The target is a phage tail assembly protein from Comamonas.

Target sequence: MSTDSLTPTTSINYGKTTMTDTATSQTQTLEGEEIINGRAARAITLQQSITRGAQVITKVYVRKPKSGELRGIDLGAMLNANADAIMQVLPRVTEPFLVKHEVENLDPADLLMLGMALVSFFVPKAELQ

The starting design, a 63-residue minibinder: SIEAIFKIMKKFLRMVLNLSGKEDRIEEVEKILKKFRKKHKKRKISMRKIFEFMKKILKKISQ

Predicted complex (target, then binder):
């Protein structure tokens, strides 16, 4: 037990631990899905960037919703690509968090991509790779 | 079912065409989706391929 701390693990695991630790820390995700702070997410690159003064947002993560983030949402409408339902949820699950007026002003193509990312979390894994 | 993701794709494409005032292109877009569905009917499909396909259709619609 105590002999494991004799040499810095970082210097020895340089070639071996990178392969092992990286593989074990990123298990059980669907292709096109990332894990961010213990939470599944999908990255979407916007066709039309969002500007906040000097800040420009070009990439948005859509996180897998938790139950509280779906509170008050007509889930049937959301799962059937109802734009109003999608636009209500997106501010709650996007990273960076998009505000209401930004969601309402999305290019329709970006609304589709963000909405698809959102709704895809509810497709049975048996259908996806 | 296997068709769940394709039903969702169809609904999102219709949503975008309606919001963009391009309802006259629904039949064209659904033909393209039908071909994509036939190509992948017997296989699981990755979300990356789904997103890449949706980007291609969206680009075509913008023409």
């Amino acid at each position: 037990m105590s002999t494991d701390s004799l040499t810095p693990t970082t210097s020895i695991n340089y070639g071996k631990t990178t392969m092992t630790d990286t593989a074990t820390s990123q298990t059980q995700t669907l292709e096109g899905e990332e894990i961010i702070n213990g939470r599944a997410a999908r990255a979407i690159t916007l066709q039309q960037s969002i500007t906040r003064g000097a800040q420009v947002i070009t990439k948005v993560y859509v996180r897998k919703p938790k139950s509280g983030e779906l509170r008050g949402i007509d889930l049937g409408a959301m799962l059937n690509a109802n734009a109003d339902a999608i636009m209500q949820v997106l501010p709650r699950v996007t990273e960076p968090f998009l505000v209401k007026h930004e969601v309402e002003n999305l290019d329709p193509a970006d609304l589709l991509m963000l909405g698809m990312a959102l709704v895809s979390f509810f497709v049975p894994k048996a259908e996806l790779q | 079912s296997i068709e769940a993701i394709f039903k969702i794709m169809k609904k999102f494409l219709r949503m975008v065409l309606n919001l963009s005032g391009k309802e006259d292109r629904i039949e064209e877009v659904e033909k393209i989706l039908k071909k994509f569905r036939k190509k992948h009917k017997k296989r699981k499909i990755s979300m990356r391929k789904i997103f890449e396909f949706m980007k291609k259709i969206l680009k075509k619609i913008s023409q």

The site centres on a largely hydrophobic target helix bearing L112, M113, M116 and V119, flanked by residues around A81, a loop carrying E31, and the tail ending at Q129. The binder covers it with helices 1 and 3, while the loop before helix 3 meets the tail. All structures and binding outcomes here are computed, and none has been measured.

## Candidate 1: R48T/K55R

Owing to R48T/K55R, the complex is predicted to strengthen. On binder helix 3, T48 trades a salt bridge with target E31 for a hydrogen bond. R55 keeps the contact with target M113 and adds a hydrogen bond to the backbone of target T45. Either replacement could be responsible, and both carry forward in the incumbent, the best design so far.

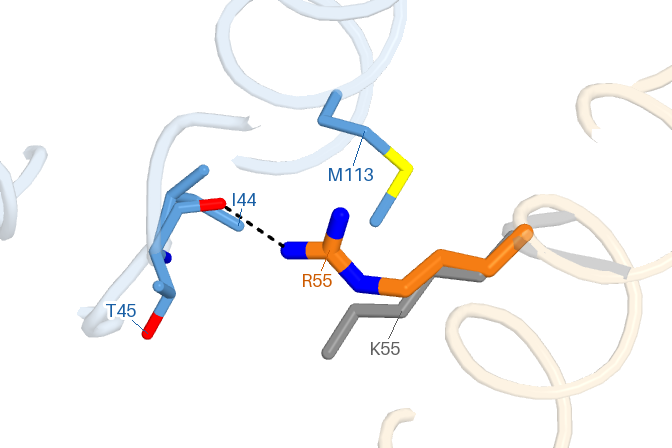
K55R beside target I44, T45 and M113, with the old side chain gray, the new one orange and target residues blue. Here and below, any dashes link polar atoms that lie close in one sampled model; only those that persist from model to model count as bonds in the text.

## Candidate 2: I2D/L58F

When you put I2D/L58F into the binder, predicted affinity falls. D2 largely loses contact with target E127, perhaps through charge repulsion. F58 meets the same target A109, L112 and M113 as leucine, though its ring may fit less comfortably. Neither is kept.

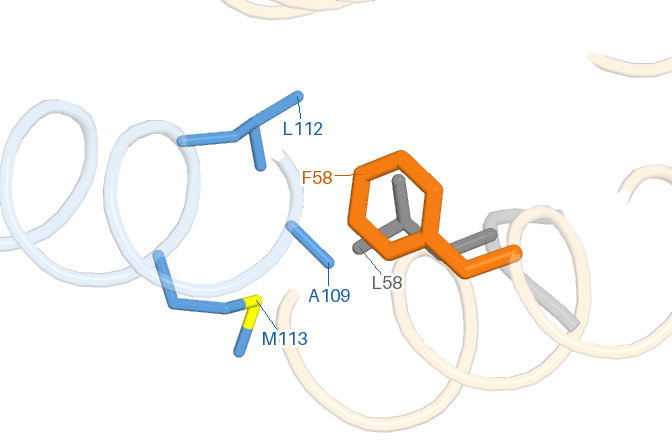
L58F against target A109, L112 and M113.

## Candidate 3: I2V/I8V

When I2V/I8V is introduced, the modelled complex is essentially no different. Each side chain loses a carbon, yet V2 still reaches target E127 and V8, on helix 1, still covers target M116 and V119. The incumbent stays, as it does after any tie.

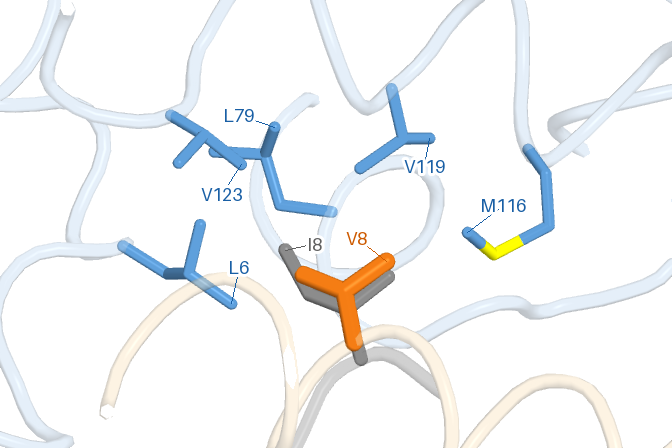
I8V near target M116, V119 and V123.

## Candidate 4: A4I/F12R

With A4I/F12R, the predicted complex weakens sharply, and the pair is dropped. On helix 1, F12 lies among target A81, I86, L112, G115, M116 and V119. Arginine hydrogen-bonds to the A81 backbone but keeps only A81 and L112 of that patch, and burying its charge is probably costly. I4 also exchanges a backbone hydrogen bond to target E127 for contact with target L79.

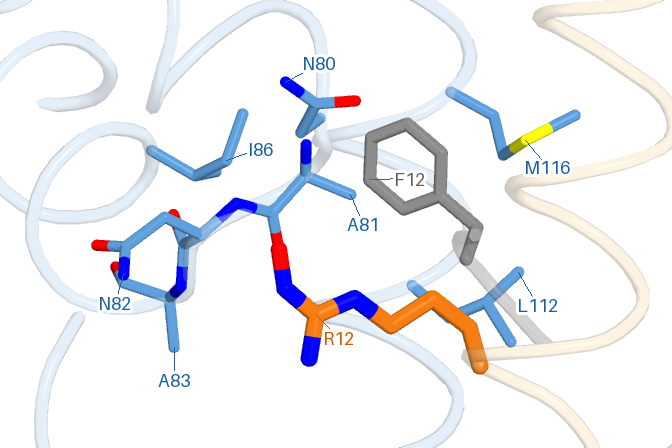
F12R among target A81, I86, L112 and M116.

## Candidate 5: F12R/L13A

When you put F12R/L13A into the binder, expected affinity falls steeply. No reliable bound arrangement emerges, so there are no new contacts to read. Binder L13 only grazes target L112 in the incumbent, making the recurring arginine the likelier culprit, though it is never tested alone. The incumbent stands.

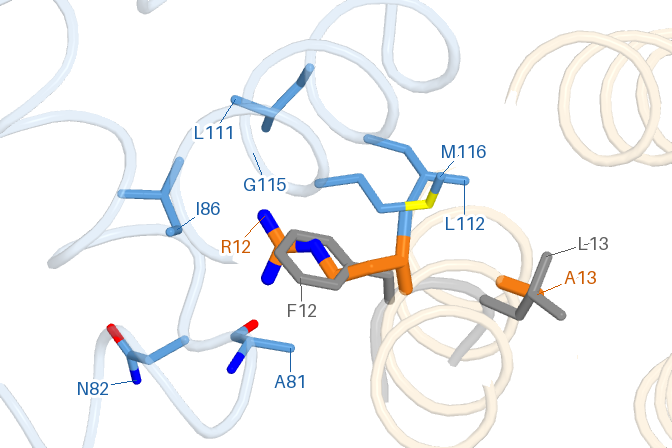
F12R/L13A with target A81, I86, L112 and M116.

## Candidate 6: M15I/K44S

When M15I/K44S is introduced, the computed complex is far weaker and its geometry uncertain. In the incumbent, which stays, M15 on helix 1 reaches target A83, L111 and L112, while loop residue K44 lies along target A126, E127 and L128. A shorter, branched isoleucine may be unable to follow methionine's path.

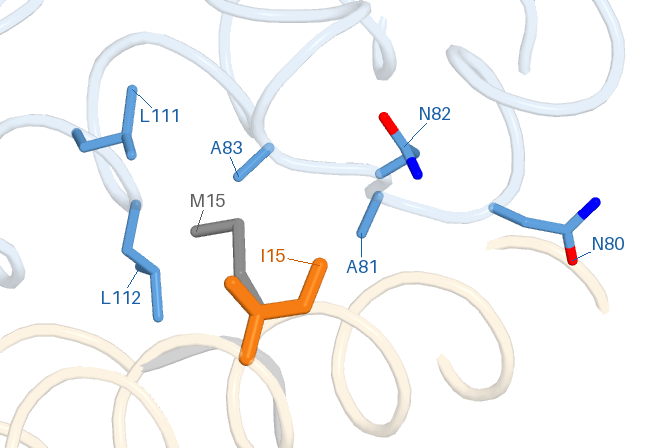
M15I, laid onto the incumbent's pose, near target A83, L111 and L112.

## Candidate 7: I2N/K44V

With I2N/K44V, the modelled complex holds much as before. N2 maintains contact with target E127, and V44 touches target L128 and Q129, giving up A126 and E127. The lysine's charge therefore looks dispensable.

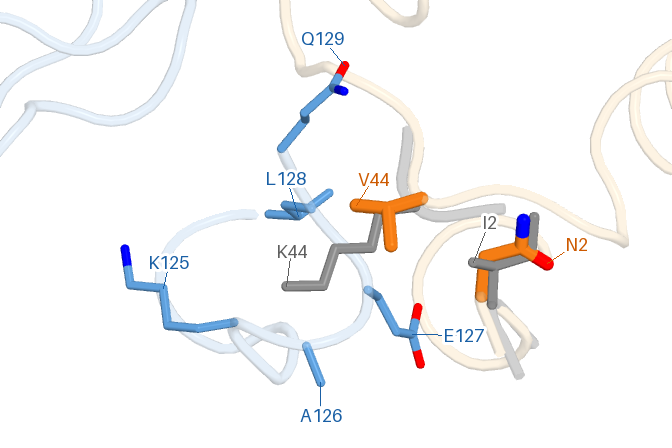
I2N/K44V along target K125 to Q129.

## Candidate 8: M15L/K44M

When you put M15L/K44M into the binder, predicted affinity drops heavily, so neither is retained. L15 keeps target A83 but loses L111 and L112, and binder S46 loses a hydrogen bond to target E31. Since M44 makes the same contacts as the tolerated valine, suspicion falls on position 15.

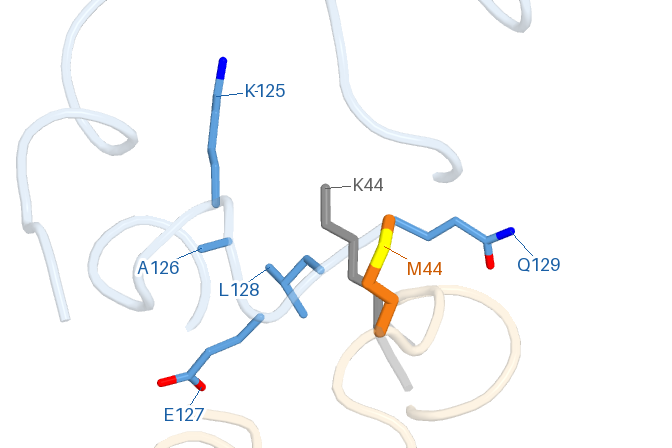
K44M beside target K125 to Q129.

## Candidate 9: I2V/A4L

When I2V/A4L is introduced, the predicted complex is about as tight as before. V2 still rests on target E127, and L4 preserves the backbone hydrogen bond to it, an interaction that needs no particular side chain.

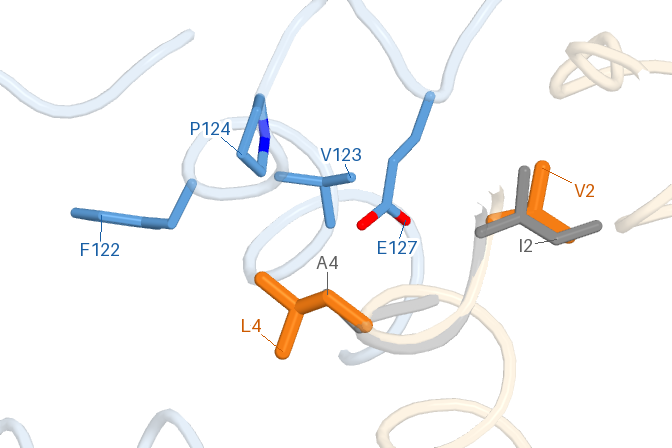
I2V/A4L near target V123, P124 and E127.

## Candidate 10: L19I/I45S

Owing to L19I/I45S, the computed complex weakens, and the incumbent remains. Binder position 19 touches target P108 either way. In the loop, I45 pairs its backbone with those of target E127 and Q129, whereas S45 holds only Q129, and binder K44 and I5 also lose interactions with the tail. Serine may leave this loop less well organised.

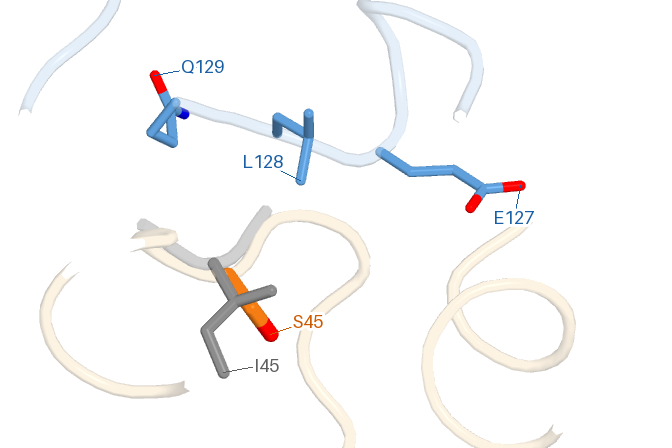
I45S beside target E127, L128 and Q129.

## Candidate 11: K11Q/L13R

When you put K11Q/L13R into the binder, modelled affinity falls a long way. The local contacts hardly explain it: Q11 keeps target N80 and adds A81, while R13, like leucine, just brushes target L112. However, binder A4 and I5 lose their backbone hydrogen bonds to target E127, and binder M15 leaves target L112, suggesting that helix 1 shifts. Both replacements are discarded.

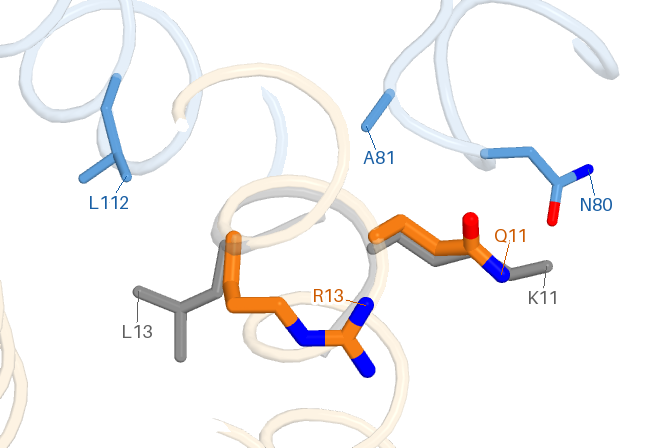
K11Q/L13R with target N80, A81 and L112.

## Candidate 12: E3Y/K44I

When E3Y/K44I is introduced, predicted binding is little changed. Binder position 3 only skims target E127 with either side chain, and I44 settles against target L128 and Q129 as valine does.

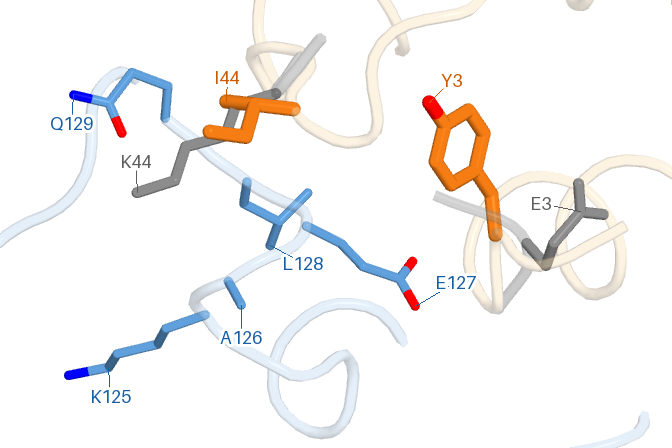
E3Y/K44I alongside target K125 to Q129.

## Candidate 13: I8T/F12M

With I8T/F12M, the complex is expected to stay about as strong. T8 retains target M116 and V119, and M12 covers the phenylalanine's patch apart from target V119. Position 12 apparently manages without a ring if it remains hydrophobic.

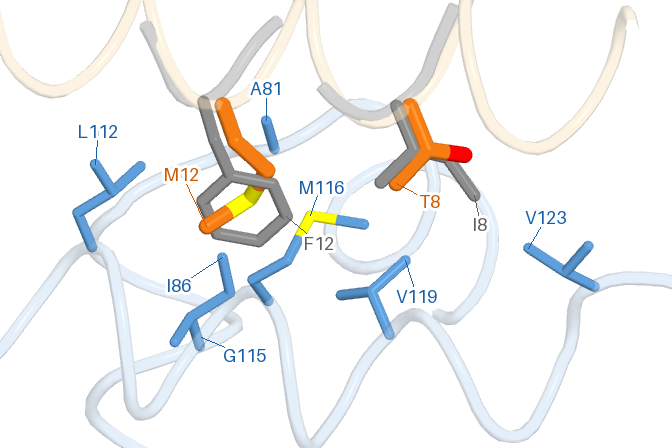
I8T/F12M among target I86, L112, M116 and V119.

## Candidate 14: I2K/F12I

When you put I2K/F12I into the binder, computed affinity roughly holds. K2 stays against target E127. The smaller I12 loses target I86 and V119, but binder M15 gives up target L112 and picks up A81 and I86, perhaps compensating.

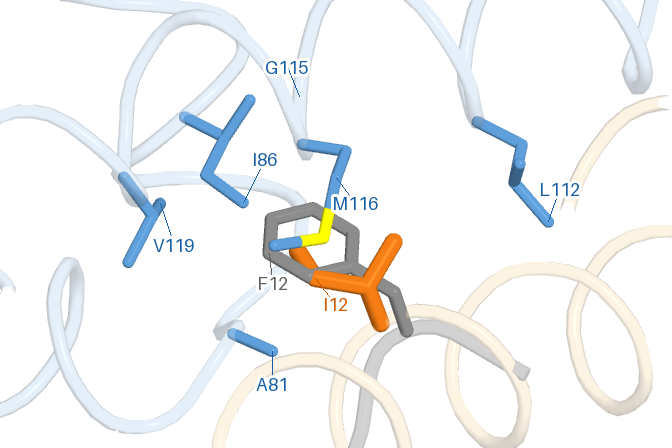
F12I facing target A81, I86, L112 and M116.

## Candidate 15: V16A/I45L

When V16A/I45L is introduced, the modelled complex is scarcely different in strength. A16 keeps target L112 but loses P108. L45 pairs only with target Q129, and binder A4 and I5 lose their hydrogen bonds to target E127. Lost bonds to E127 alone thus seem insufficient to explain candidates 10 and 11.

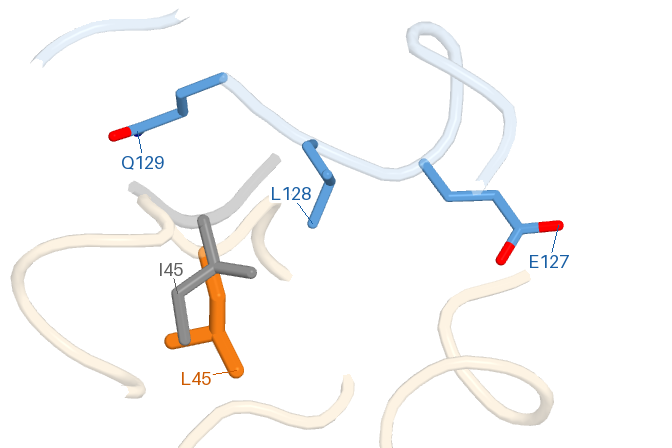
I45L next to target E127, L128 and Q129.

## Candidate 16: L13E/I45R

Owing to L13E/I45R, the predicted complex weakens greatly, and the pair is set aside. R45 loses backbone pairing with both target E127 and Q129, leaving it almost detached from the tail. E13 now presses against target L112, placing a charge beside a hydrophobic surface. Either change could be costly.

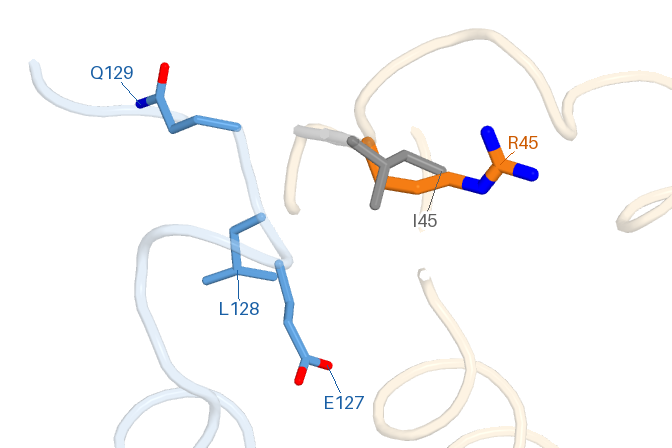
I45R with target E127, L128 and Q129.

## Candidate 17: L13A/M54S

When you put L13A/M54S into the binder, expected affinity drops sharply. M54 on helix 3 rests on target L112 and M116, which the small, polar serine scarcely reaches, probably leaving a gap. A13 remains marginal to the interface, though trimming it might disturb the binder's own packing. The incumbent is unchanged.

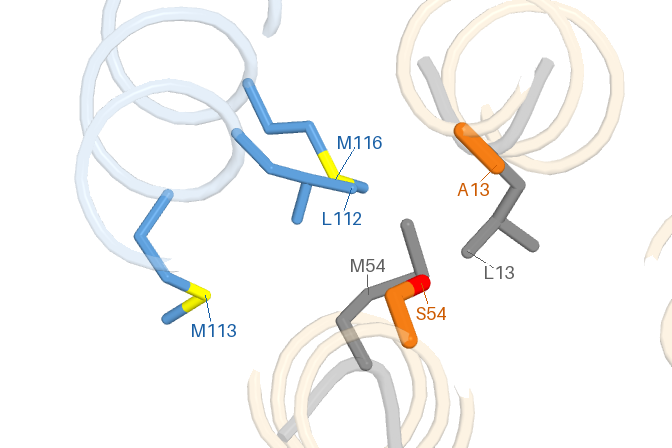
L13A/M54S near target L112, M113 and M116.

## Candidate 18: V16Y/M54L

When V16Y/M54L is introduced, the complex is predicted to be tighter. Y16 keeps target P108 and L112 and extends to A109, while L54 keeps target L112 and M116 and adds M113. Fuller coverage of this hydrophobic helix plausibly explains the gain, although the two contributions cannot be separated. Both carry forward.

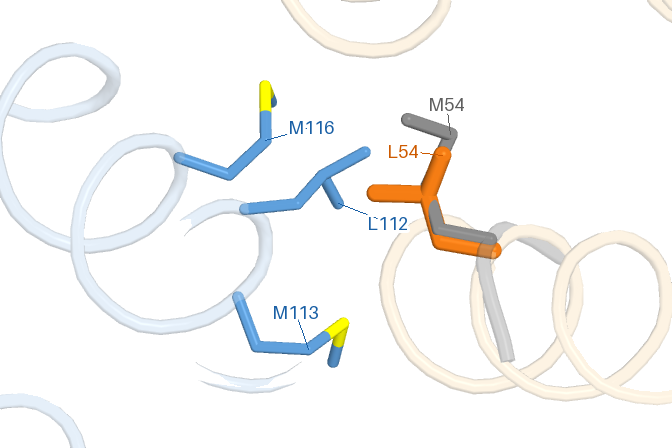
M54L against target L112, M113 and M116.

## What the target favors

The best design overall is candidate 18, which carries V16Y/R48T/M54L/K55R relative to the start and has a confidently predicted interface.

Final sequence: SIEAIFKIMKKFLRMYLNLSGKEDRIEEVEKILKKFRKKHKKRKISMTKIFEFLRKILKKISQ

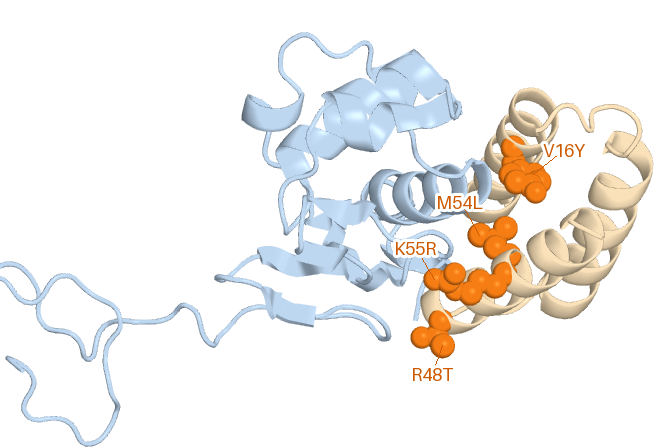
The final complex, with the target pale blue, the binder pale orange and side chains that differ from the start as orange spheres.

The predictions favor broad hydrophobic coverage of the target helix from P108 to V119. On the binder, that means phenylalanine, methionine or isoleucine at 12, methionine at 15, and a substantial nonpolar residue at 54, best as leucine paired with Y16. Binder I5, I8, M47, F51 and L58 complete the surface. At its edges, the models prefer T48 together with R55, and isoleucine or leucine at 45 with its backbone paired to target Q129. Binder positions 2 and 44 accept varied side chains.

The predictions disfavor arginine at 12, isoleucine or leucine at 15, serine or arginine at 45, serine at 54, and the I2D/L58F pair. They also favor keeping L13, since every candidate replacing it fares far worse despite its slight contact. Because replacements always come in pairs, each single-position preference remains an inference.